User: The target is human Alsin (ALS2), or a portion of it: GYIASLHELATTERRFYSKLSDIKSQILRPLLSLENLGTTTTVQLLQEVASRFSKLCYLIGQHGASLSSFLHGVKEARSLVILKHSSLFLDSYTEYCTSITNFLVMGGFQLLAKPAIDFLNKNQELLQDLSEVNDENTQLMEILNTLFFLPIRRLHNYAKVLLKLATCFEVASPEYQKLQDSSSCYECLALHLGRK

The starting antibody Fv is: VH: EVQLVESGAEVKKPGSSVKVSCKASGGTFSDYAISWVRQAPGQGPEWMGGIIPIFDTAKYAPKFQGRVTITADDFAGTVYMELSSLRSEDTAMYYCARESYWGDYFDYWGKGTTVTVSS VL: QSVLTQPPSVSAAPGQKVTISCSGSSSNIGDNYVSWYQQLPGTAPKLLIYDNNKRPSGIPDRFSGSKSGTSATLGITGLQTGDEANYYCGTWDSSLSAGWVFGGGTKLTVL

In silico complex, binder last:
């Protein structure tokens, strides 16, 4: 029901935040602390990826932390940030996906300098674990691609949870319509970003 | 370019309250953590607290807990800091500052506004 | 009192170099990234260094930062009279009263 769906949203948001937070703290920040990463253009593109990833990670963490008020009945579903400020979340995912796509089109991780490549190779087991790639023979570049496109899966999950919440309201109600419309927006974006 | 602008200077009597506003231009700040930092004459900066406007929950430094209230108005694009039970020691320059999403730093600071507490 | 400790002043001649220290603890400098701010007379603080050692766009490479253990250092080479300012370190403190902490500042005089 309603509480179960909110609990699902809160639990999965915390888990997703934990994964993004680990990627940021154990991979992105140490990588970008290296003195020689590559050409000016490559470094600028990677810095944009990191900036957009950090924004997304921060918003997801704060969203997860905010959900206790909904579980305790202090706030109603219409006040959920993924509903009330859905354009912010949708734009943040779009900006991130654009940044990683731009980076990869220009050559991506293959163009990083040797110290950066060595750092990534040293951490390949961690990268594989974070990306949930099961094949131990998967190449580093494929692991990195899988890892940095994980956020698109989360959009599908938002769409699903919003539909579950919608079923807790009368079909003719404003709450049902808002939840269903928002679910459609998240699903549409997920399909759009997936085709890229 | 992002610019943060605080409200005008205030002169207040001891025991009263002051409410200072901060507004961004050249960008949005409703999804950023916006902090209030004060600086007494000849002293270093002192963090008072902050808020992320869309999440409706402020965090406060322990020294100011109970005297400071930080709020936001998403529609107006404005963050407010209200400091109560003013003392002469509260005479300072008050800044709003925007935290970076990336790391532990403030990427933009307002020009600051003076609050003077005198009888 | 400031949570992070800085020397109150340093001085050097134009063209020389100077370092400014910032001492903290494991819950702040030890576990978190350090930033440095320049405050010219009569102005607001301005970001000078982030992530311990990175310069934002527009900051010349004669400004540098480093961190070791629970201490951070700002280095300035090729001193200019325009560098005369107060310099502050700042970081997050993860302890029970978690929040931002700053140094008391270091006044740089260029003689």
């Amino acid at each position: 029901g309603y509480i179960a769906s909110l609990h699902e949203l809160a639990t999965t948001e915390r888990r997703f935040y934990s994964k993004l937070s680990d990627i940021k703290s154990q991979i992105l920040r140490p990588l970008l602390s290296l003195e020689n990463l590559g050409t000016t253009t490559t470094v600028q593109l990677l810095q944009e990826v990191a900036s957009r990833f950090s924004k997304l990670c921060y918003l997801i963490g704060q969203h997860g932390a905010s959900l206790s008020s909904f579980l305790h009945g202090v706030k109603e579903a219409r006040s959920l940030v993924i509903l009330k400020h859905s354009s912010l979340f949708l734009d943040s995912y779009t900006e991130y996906c654009t940044s990683i796509t731009n980076f990869l089109v220009m050559g991506g991780f293959q163009l990083l300098a040797k110290p950066a490549i060595d750092f990534l190779n040293k951490n390949q087991e961690l990268l594989q674990d974070l990306s949930e790639v099961n094949d131990e023979n998967t190449q580093l570049m494929e692991i990195l691609n899988t890892l940095f496109f994980l956020p698109i899966r989360r959009l599908h999950n938002y769409a699903k949870v919003l539909l579950k919440l919608a079923t807790c309201f009368e079909v003719a109600s404003p709450e049902y319509q808002k939840l269903q419309d928002s679910s459609s927006c998240y699903e549409c974006l997920a399909l759009h970003l997936g085709r890229k | 370019e992002v610019q943060l602008v605080e409200s005008g200077a205030e002169v207040k009597k001891p025991g009263s309250s002051v409410k200072v506003s901060c507004k961004a231009s050249g960008g949005t700040f409703s999804d950023y953590a916006i902090s209030w930092v004060r600086q007494a004459p000849g002293q270093g900066p002192e963090w008072m607290g902050g808020i992320i406007p869309i999440f409706d929950t402020a965090k406060y430094a322990p020294k100011f807990q109970g005297r400071v209230t930080i709020t936001a108005d998403d529609f107006a694009g404005t963050v407010y800091m209200e400091l109560s039970s003013l003392r002469s020691e509260d005479t300072a320059m008050y800044y709003c500052a925007r935290e970076s999403y990336w790391g532990d730093y403030f990427d933009y600071w307002g020009k600051g506004t003076t609050v003077t507490v005198s009888s | 009192q400031s949570v992070l400790t800085q020397p109150p002043s340093v001085s050097a001649a134009p063209g020389q170099k100077v370092t400014i220290s910032c001492s903290g603890s494991s819950s702040n400098i030890g576990d978190n990234y350090v930033s440095w701010y320049q405050q010219l007379p009569g102005t607001a603080p301005k970001l000078l260094i982030y992530d311990n050692n990175k310069r934002p766009s527009g900051i010349p490479d004669r400004f540098s930062g480093s961190k070791s253990g629970t201490s951070a250092t700002l280095g300035i080479t090729g001193l200019q009279t325009g560098d005369e300012a107060n310099y502050y370190c700042g970081t997050w403190d993860s302890s029970l009263s978690a929040g931002w902490v700053f140094g008391g500042g270091t006044k740089l005089t260029v003689l």

Where does it sit on the target?

Advisor: It lies across a mostly helical surface. Numbering is sequential along each chain, and residues not marked heavy or light belong to Alsin.

In CDR-H3, heavy Y101 rests on S54, K55 and Y58, and heavy W102 on K24, L28, R29, L32 and A50; both form backbone hydrogen bonds to K24. In CDR-H2, heavy I52 meets Y58 and Q62, heavy I54 meets H85 and L88, and heavy F55 covers Q62, H63 and V81. Heavy D31 forms a salt bridge with K55 and touches L88, while heavy D74 hydrogen-bonds to H85. Light Y33 and light D51 engage R29, and light K54 reaches L32 and S33.

All structures and outcomes here are computed predictions, untested by experiment.

User: What does heavy K59N with light W100Y do?

Advisor: It ranks about the same as the start, which remains the current lead. Neither position, in CDR-H2 and CDR-L3 respectively, holds a contact before or after. Elsewhere, heavy D74 gains a salt bridge with K84, and CDR-H3 packing shifts around L28 and S54.

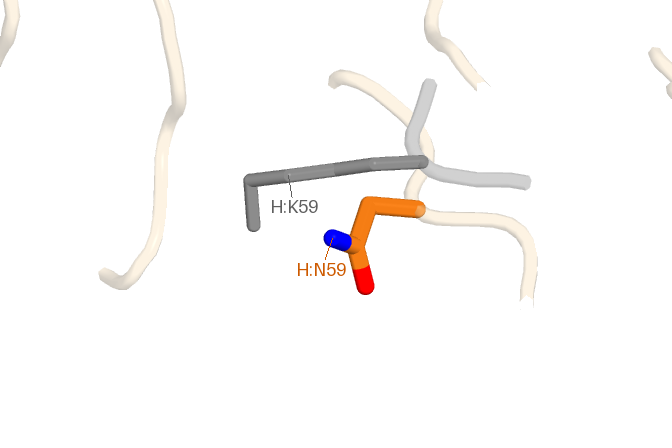
Heavy K59N, with the old side chain gray and the new one orange; target residues, blue in close-ups, are too distant to appear. The close-ups each come from a single predicted structure, whose polar contacts are dashed; some don't hold up in repeat predictions, and the text doesn't count them.

User: And light Y33N/K54M?

Advisor: The ranking hardly moves, so neither change is kept. In CDR-L1, asparagine only grazes R29, where tyrosine lay against it. In CDR-L2, methionine cannot donate lysine's hydrogen bond to the L32 backbone and also leaves S33. New heavy-chain contacts with K84 and F89 may compensate.

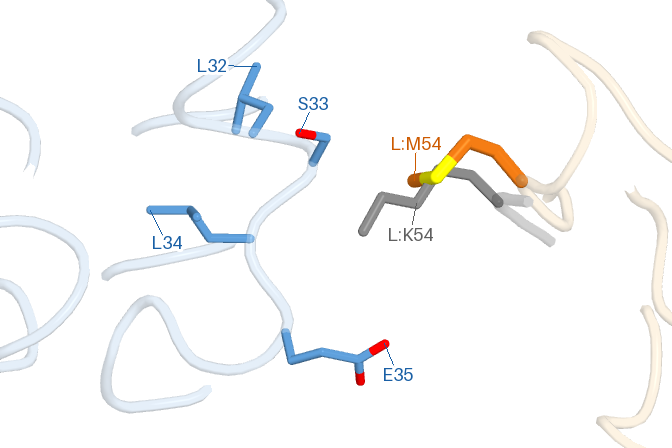
Light K54M beside target L32, S33, L34 and E35.

User: What about heavy D56G/K59E with light W100Y?

Advisor: This variant is roughly level with the start, which stays. Heavy G56 in CDR-H2 brushes E76 and R78, where aspartate had no lasting contact, and the other changed residues stay clear. Heavy D74 and heavy F75 pick up K84 without evident benefit.

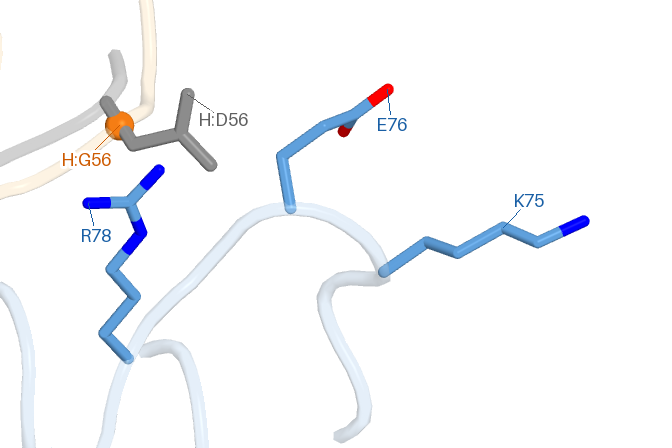
Heavy D56G near target K75, E76 and R78.

User: How does heavy K59R with light W100Y fare?

Advisor: It ranks slightly better and becomes the current lead. The changes preserve a positive charge and an aromatic ring, respectively. Neither position engages Alsin before or after, so the contacts do not explain the gain.

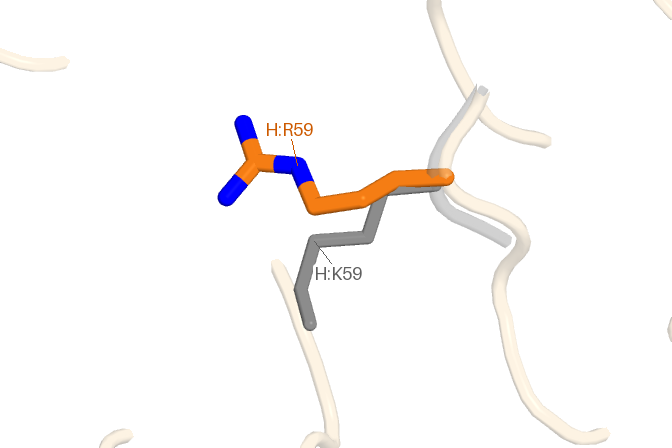
Heavy K59R, with no target residue near enough to draw.

User: What happens with heavy I54L?

Advisor: It ranks far worse and is dropped. In the current lead, this CDR-H2 isoleucine rests against H85; with leucine, the antibody cannot be placed reliably. The two are equal in size and similarly hydrophobic, but isoleucine branches closer to the backbone, so shape probably matters here.

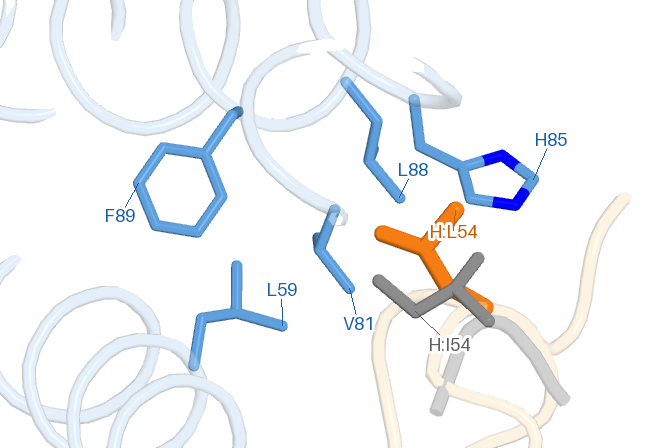
Heavy I54L among target L59, V81, H85, L88 and F89.

User: And heavy G50Y/R59E?

Advisor: The pair ranks slightly worse, so the current lead stands. It adds a bulky ring and reverses a charge in CDR-H2, but neither position holds a contact in either form, leaving the small loss unexplained.

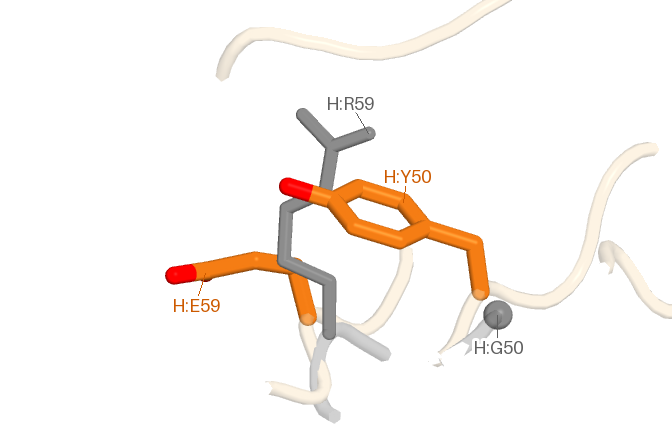
Heavy G50Y/R59E, with no target residue within drawing range.

User: What about heavy R59K with light A98E?

Advisor: The ranking is essentially unchanged, and the variant is set aside. Like the residues they replace, the lysine and the CDR-L3 glutamate make no lasting contact. Heavy A33 newly meets Y58, to no apparent advantage.

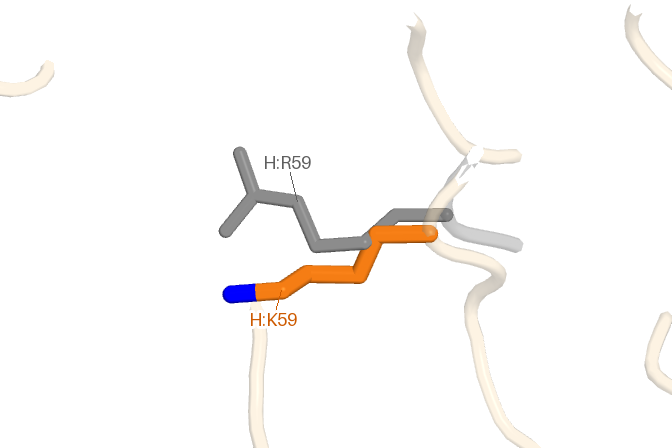
Heavy R59K, with no target residue close enough to show.

User: And heavy R59K with light K54R?

Advisor: This ranks better, giving a current lead that differs from the start by light K54R/W100Y. Light K54 hydrogen-bonded to the L32 backbone and touched S33; the arginine instead lies against L32, while heavy position 59 stays off the target. Arginine's longer reach and flat end may suit that leucine, though the pairing does not isolate its effect.

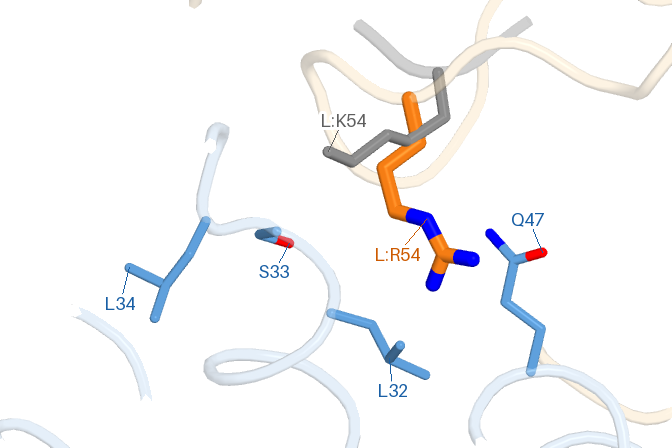
Light K54R beside target L32, S33, L34 and Q47.

User: How does heavy I54L/D56G/K59E do?

Advisor: It ranks far worse and is discarded. Leucine keeps the H85 contact and adds L88, the other changed positions remain uninvolved, and heavy Y101 loses its backbone hydrogen bond to S54. Heavy I54L is the likeliest cause, given its result alone. Touching more of the target does not guarantee a better fit.

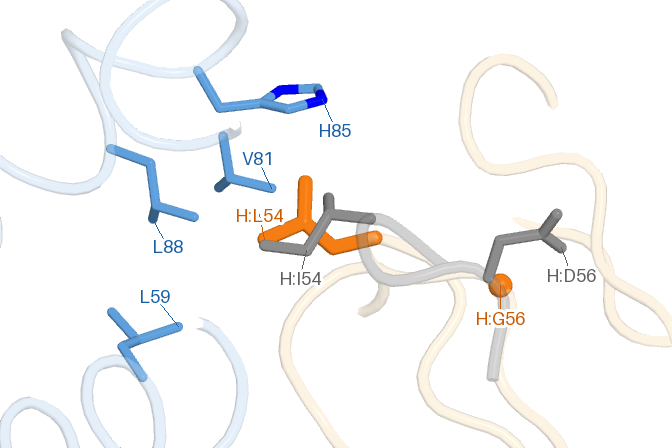
Heavy I54L/D56G with target L59, V81, H85 and L88.

User: What does heavy F106M do?

Advisor: It makes little difference to the ranking, and phenylalanine stays. This CDR-H3 position has no stable contact with either side chain, which may be why a flexible hydrophobic residue can stand in for the ring.

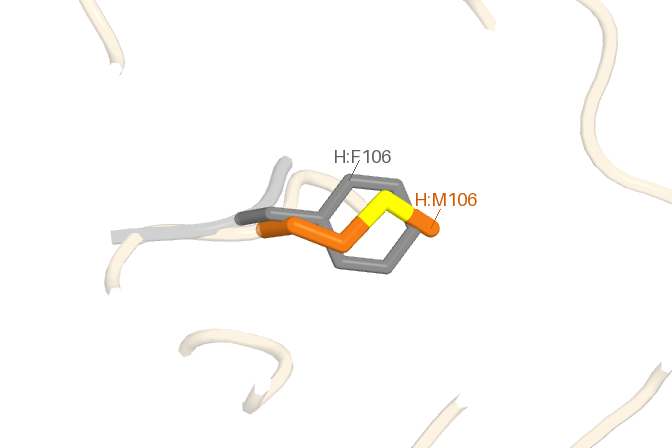
Heavy F106M, with no target residue near enough to appear.

User: What about heavy G50R with light R54K?

Advisor: It probably ranks worse, and is not kept. Heavy R50 just reaches Y58 and Q62, which glycine did not, while light K54 gives up arginine's packing against L32 and only skims S33. Heavy Y101 also trades its backbone hydrogen bond to S54 for packing. Either change could be responsible.

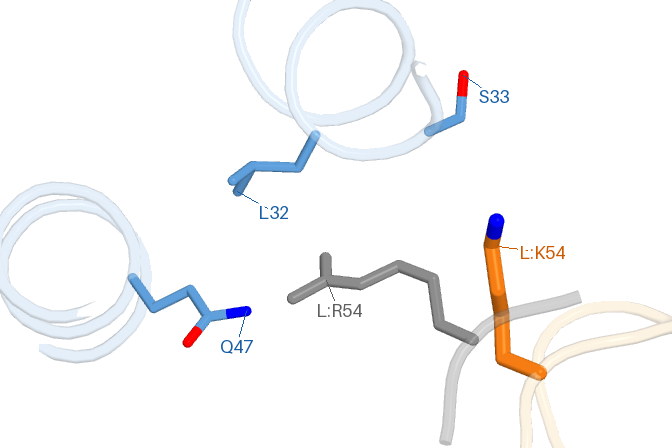
Light R54K near target L32, S33 and Q47.

User: And heavy K59E with light R54K?

Advisor: This one ranks worse, leaving the current lead in place. Light K54 replaces packing against L32 with a hydrogen bond to its backbone and contact with S33; heavy position 59 remains uninvolved. CDR-H2 gains contacts with K75, L88 and F89, but heavy D31 leaves L88 and heavy Y101 loses its bond to S54. That fits a preference for light R54 without proving it.

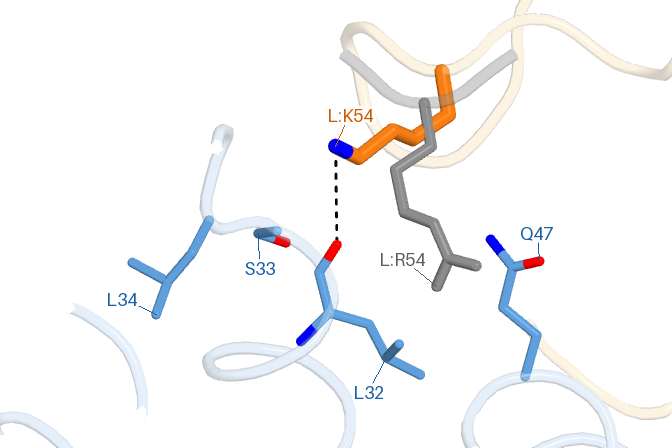
Light R54K with target L32, S33, L34 and Q47.

User: What happens with heavy D31E?

Advisor: It ranks better and joins the current lead. Both acids at this CDR-H1 position form a salt bridge with K55 and touch L88, so the partners alone do not explain the gain. Glutamate's extra methylene may let the charges pair more comfortably while its nonpolar stem rests against the leucine.

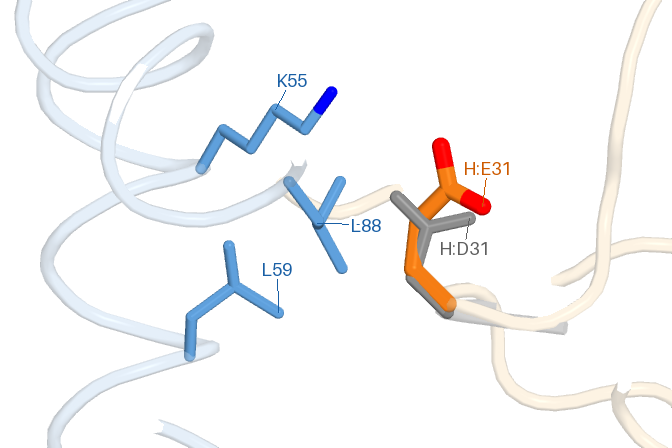
Heavy D31E beside target K55, L59 and L88.

User: How about heavy E31D with light R54W?

Advisor: The variant ranks far worse and is dropped. Aspartate keeps the K55 salt bridge but loses L88, and tryptophan only brushes L32 and L34 where arginine lay against L32. The heavy D74 bridge to K84 and the heavy Y101 bond to S54 also go. Reverting the glutamate likely costs something, and the rigid ring may fit poorly too.

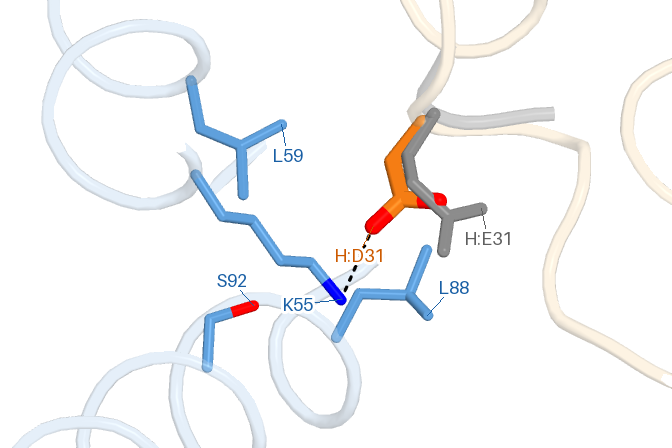
Heavy E31D with target K55, L59, L88 and S92.

User: And heavy E31D with light R54K/S94D?

Advisor: It ranks worse, so the current lead holds. Heavy D31 retains K55 and L88, light K54 shifts from L32 to S33 and bonds to its backbone, and light position 94 in CDR-L3 stays out of contact. Heavy I54 gains L88, but the heavy framework loses its hold on K84 and some packing against H85. The two reversions plausibly contribute.

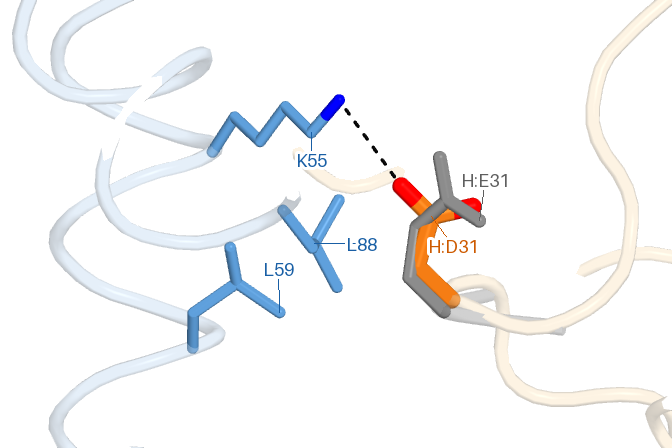
Heavy E31D near target K55, L59 and L88.

User: What does heavy S30R do?

Advisor: It ranks about level with the current lead and is not adopted. Serine at this CDR-H1 position has no lasting contact, whereas the longer arginine hydrogen-bonds to H85. Heavy W102 meanwhile loses its packing against K24, which may offset that.

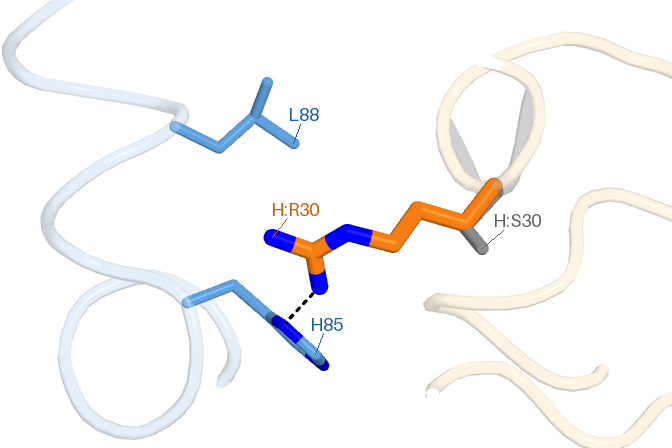
Heavy S30R beside target H85 and L88.

User: What about heavy E31D/T57E with light R54K?

Advisor: Together they rank worse, and none is kept. Heavy D31 holds K55 but loses L88, and heavy position 57 in CDR-H2 goes from grazing Q62 to grazing S69 and K75. Light K54 swaps packing against L32 for S33 and bonds to the backbone from L32 to L34. Heavy D104 gains a salt bridge with R29, but heavy framework contacts with K84 and H85 drop away. The losses seem to outweigh the new polar contacts.

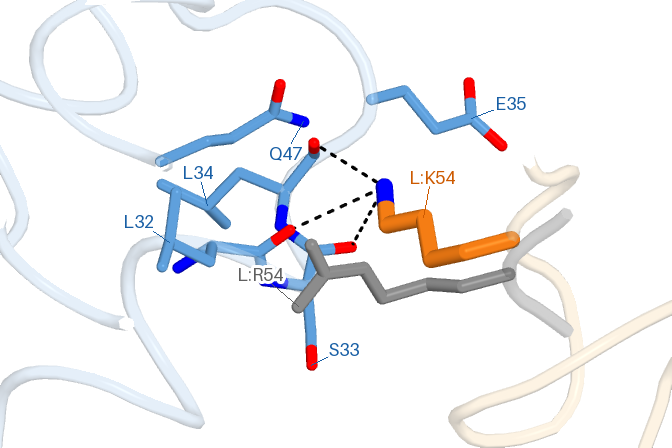
Light R54K among target L32, S33, L34, E35 and Q47.

User: And heavy S30R with light S35N?

Advisor: This ranks slightly better and becomes the current lead. Unlike serine, heavy R30 hydrogen-bonds to H85 and lies against L88, which heavy I54 now touches too. Light position 35 in CDR-L1 has no stable contact either way. Since heavy S30R alone is neutral, light S35N may help indirectly, though the contacts do not show how.

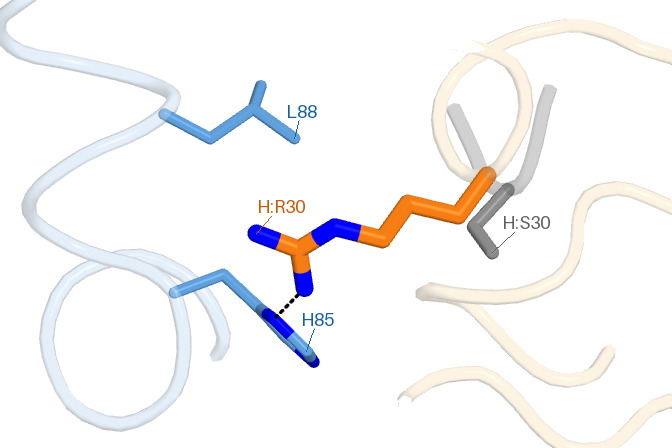
Heavy S30R with target H85 and L88.

User: Which design is best overall?

Advisor: The one carrying heavy S30R/D31E and light S35N/K54R/W100Y. It ranks far better than the start, and its interface is predicted with confidence.

Its sequence is: VH: EVQLVESGAEVKKPGSSVKVSCKASGGTFREYAISWVRQAPGQGPEWMGGIIPIFDTAKYAPKFQGRVTITADDFAGTVYMELSSLRSEDTAMYYCARESYWGDYFDYWGKGTTVTVSS VL: QSVLTQPPSVSAAPGQKVTISCSGSSSNIGDNYVNWYQQLPGTAPKLLIYDNNRRPSGIPDRFSGSKSGTSATLGITGLQTGDEANYYCGTWDSSLSAGYVFGGGTKLTVL

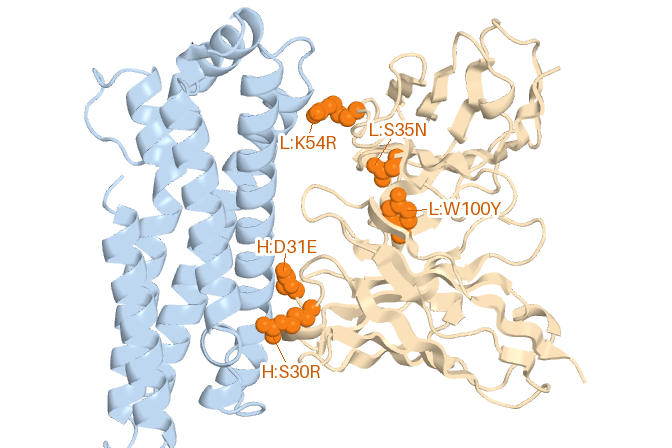
The whole final complex, with Alsin pale blue, the antibody pale orange and side chains that differ from the start as orange spheres.

User: What does this target want from a binder?

Advisor: The predictions favor an aromatic and hydrophobic core with charged residues around it. Heavy Y101 and heavy W102 cover L28, R29, L32, A50, S54, K55 and Y58, with backbone bonds to K24. Heavy I52, I54 and F55 cover Alsin's Y58, L59, Q62, H63, V81, H85 and L88. Of these core residues only heavy I54 is varied, and isoleucine is strongly preferred to leucine.

Acids answer the target's positive charges: heavy E31 pairs with K55 and outranks aspartate, heavy D74 pairs with K84 alongside heavy F75, and light D51 pairs with R29. Arginine appears to suit light position 54, against L32, although it is never changed alone. Heavy R30 reaches H85 and L88, with a slight benefit seen only alongside light S35N.

The predictions disfavor heavy I54L and shortening heavy E31. Less certainly, they disfavor replacing light R54 with lysine or tryptophan, or putting large side chains at heavy position 50. Changes away from the interface mostly matter little, and an added hydrogen bond or salt bridge does not by itself make a design rank better.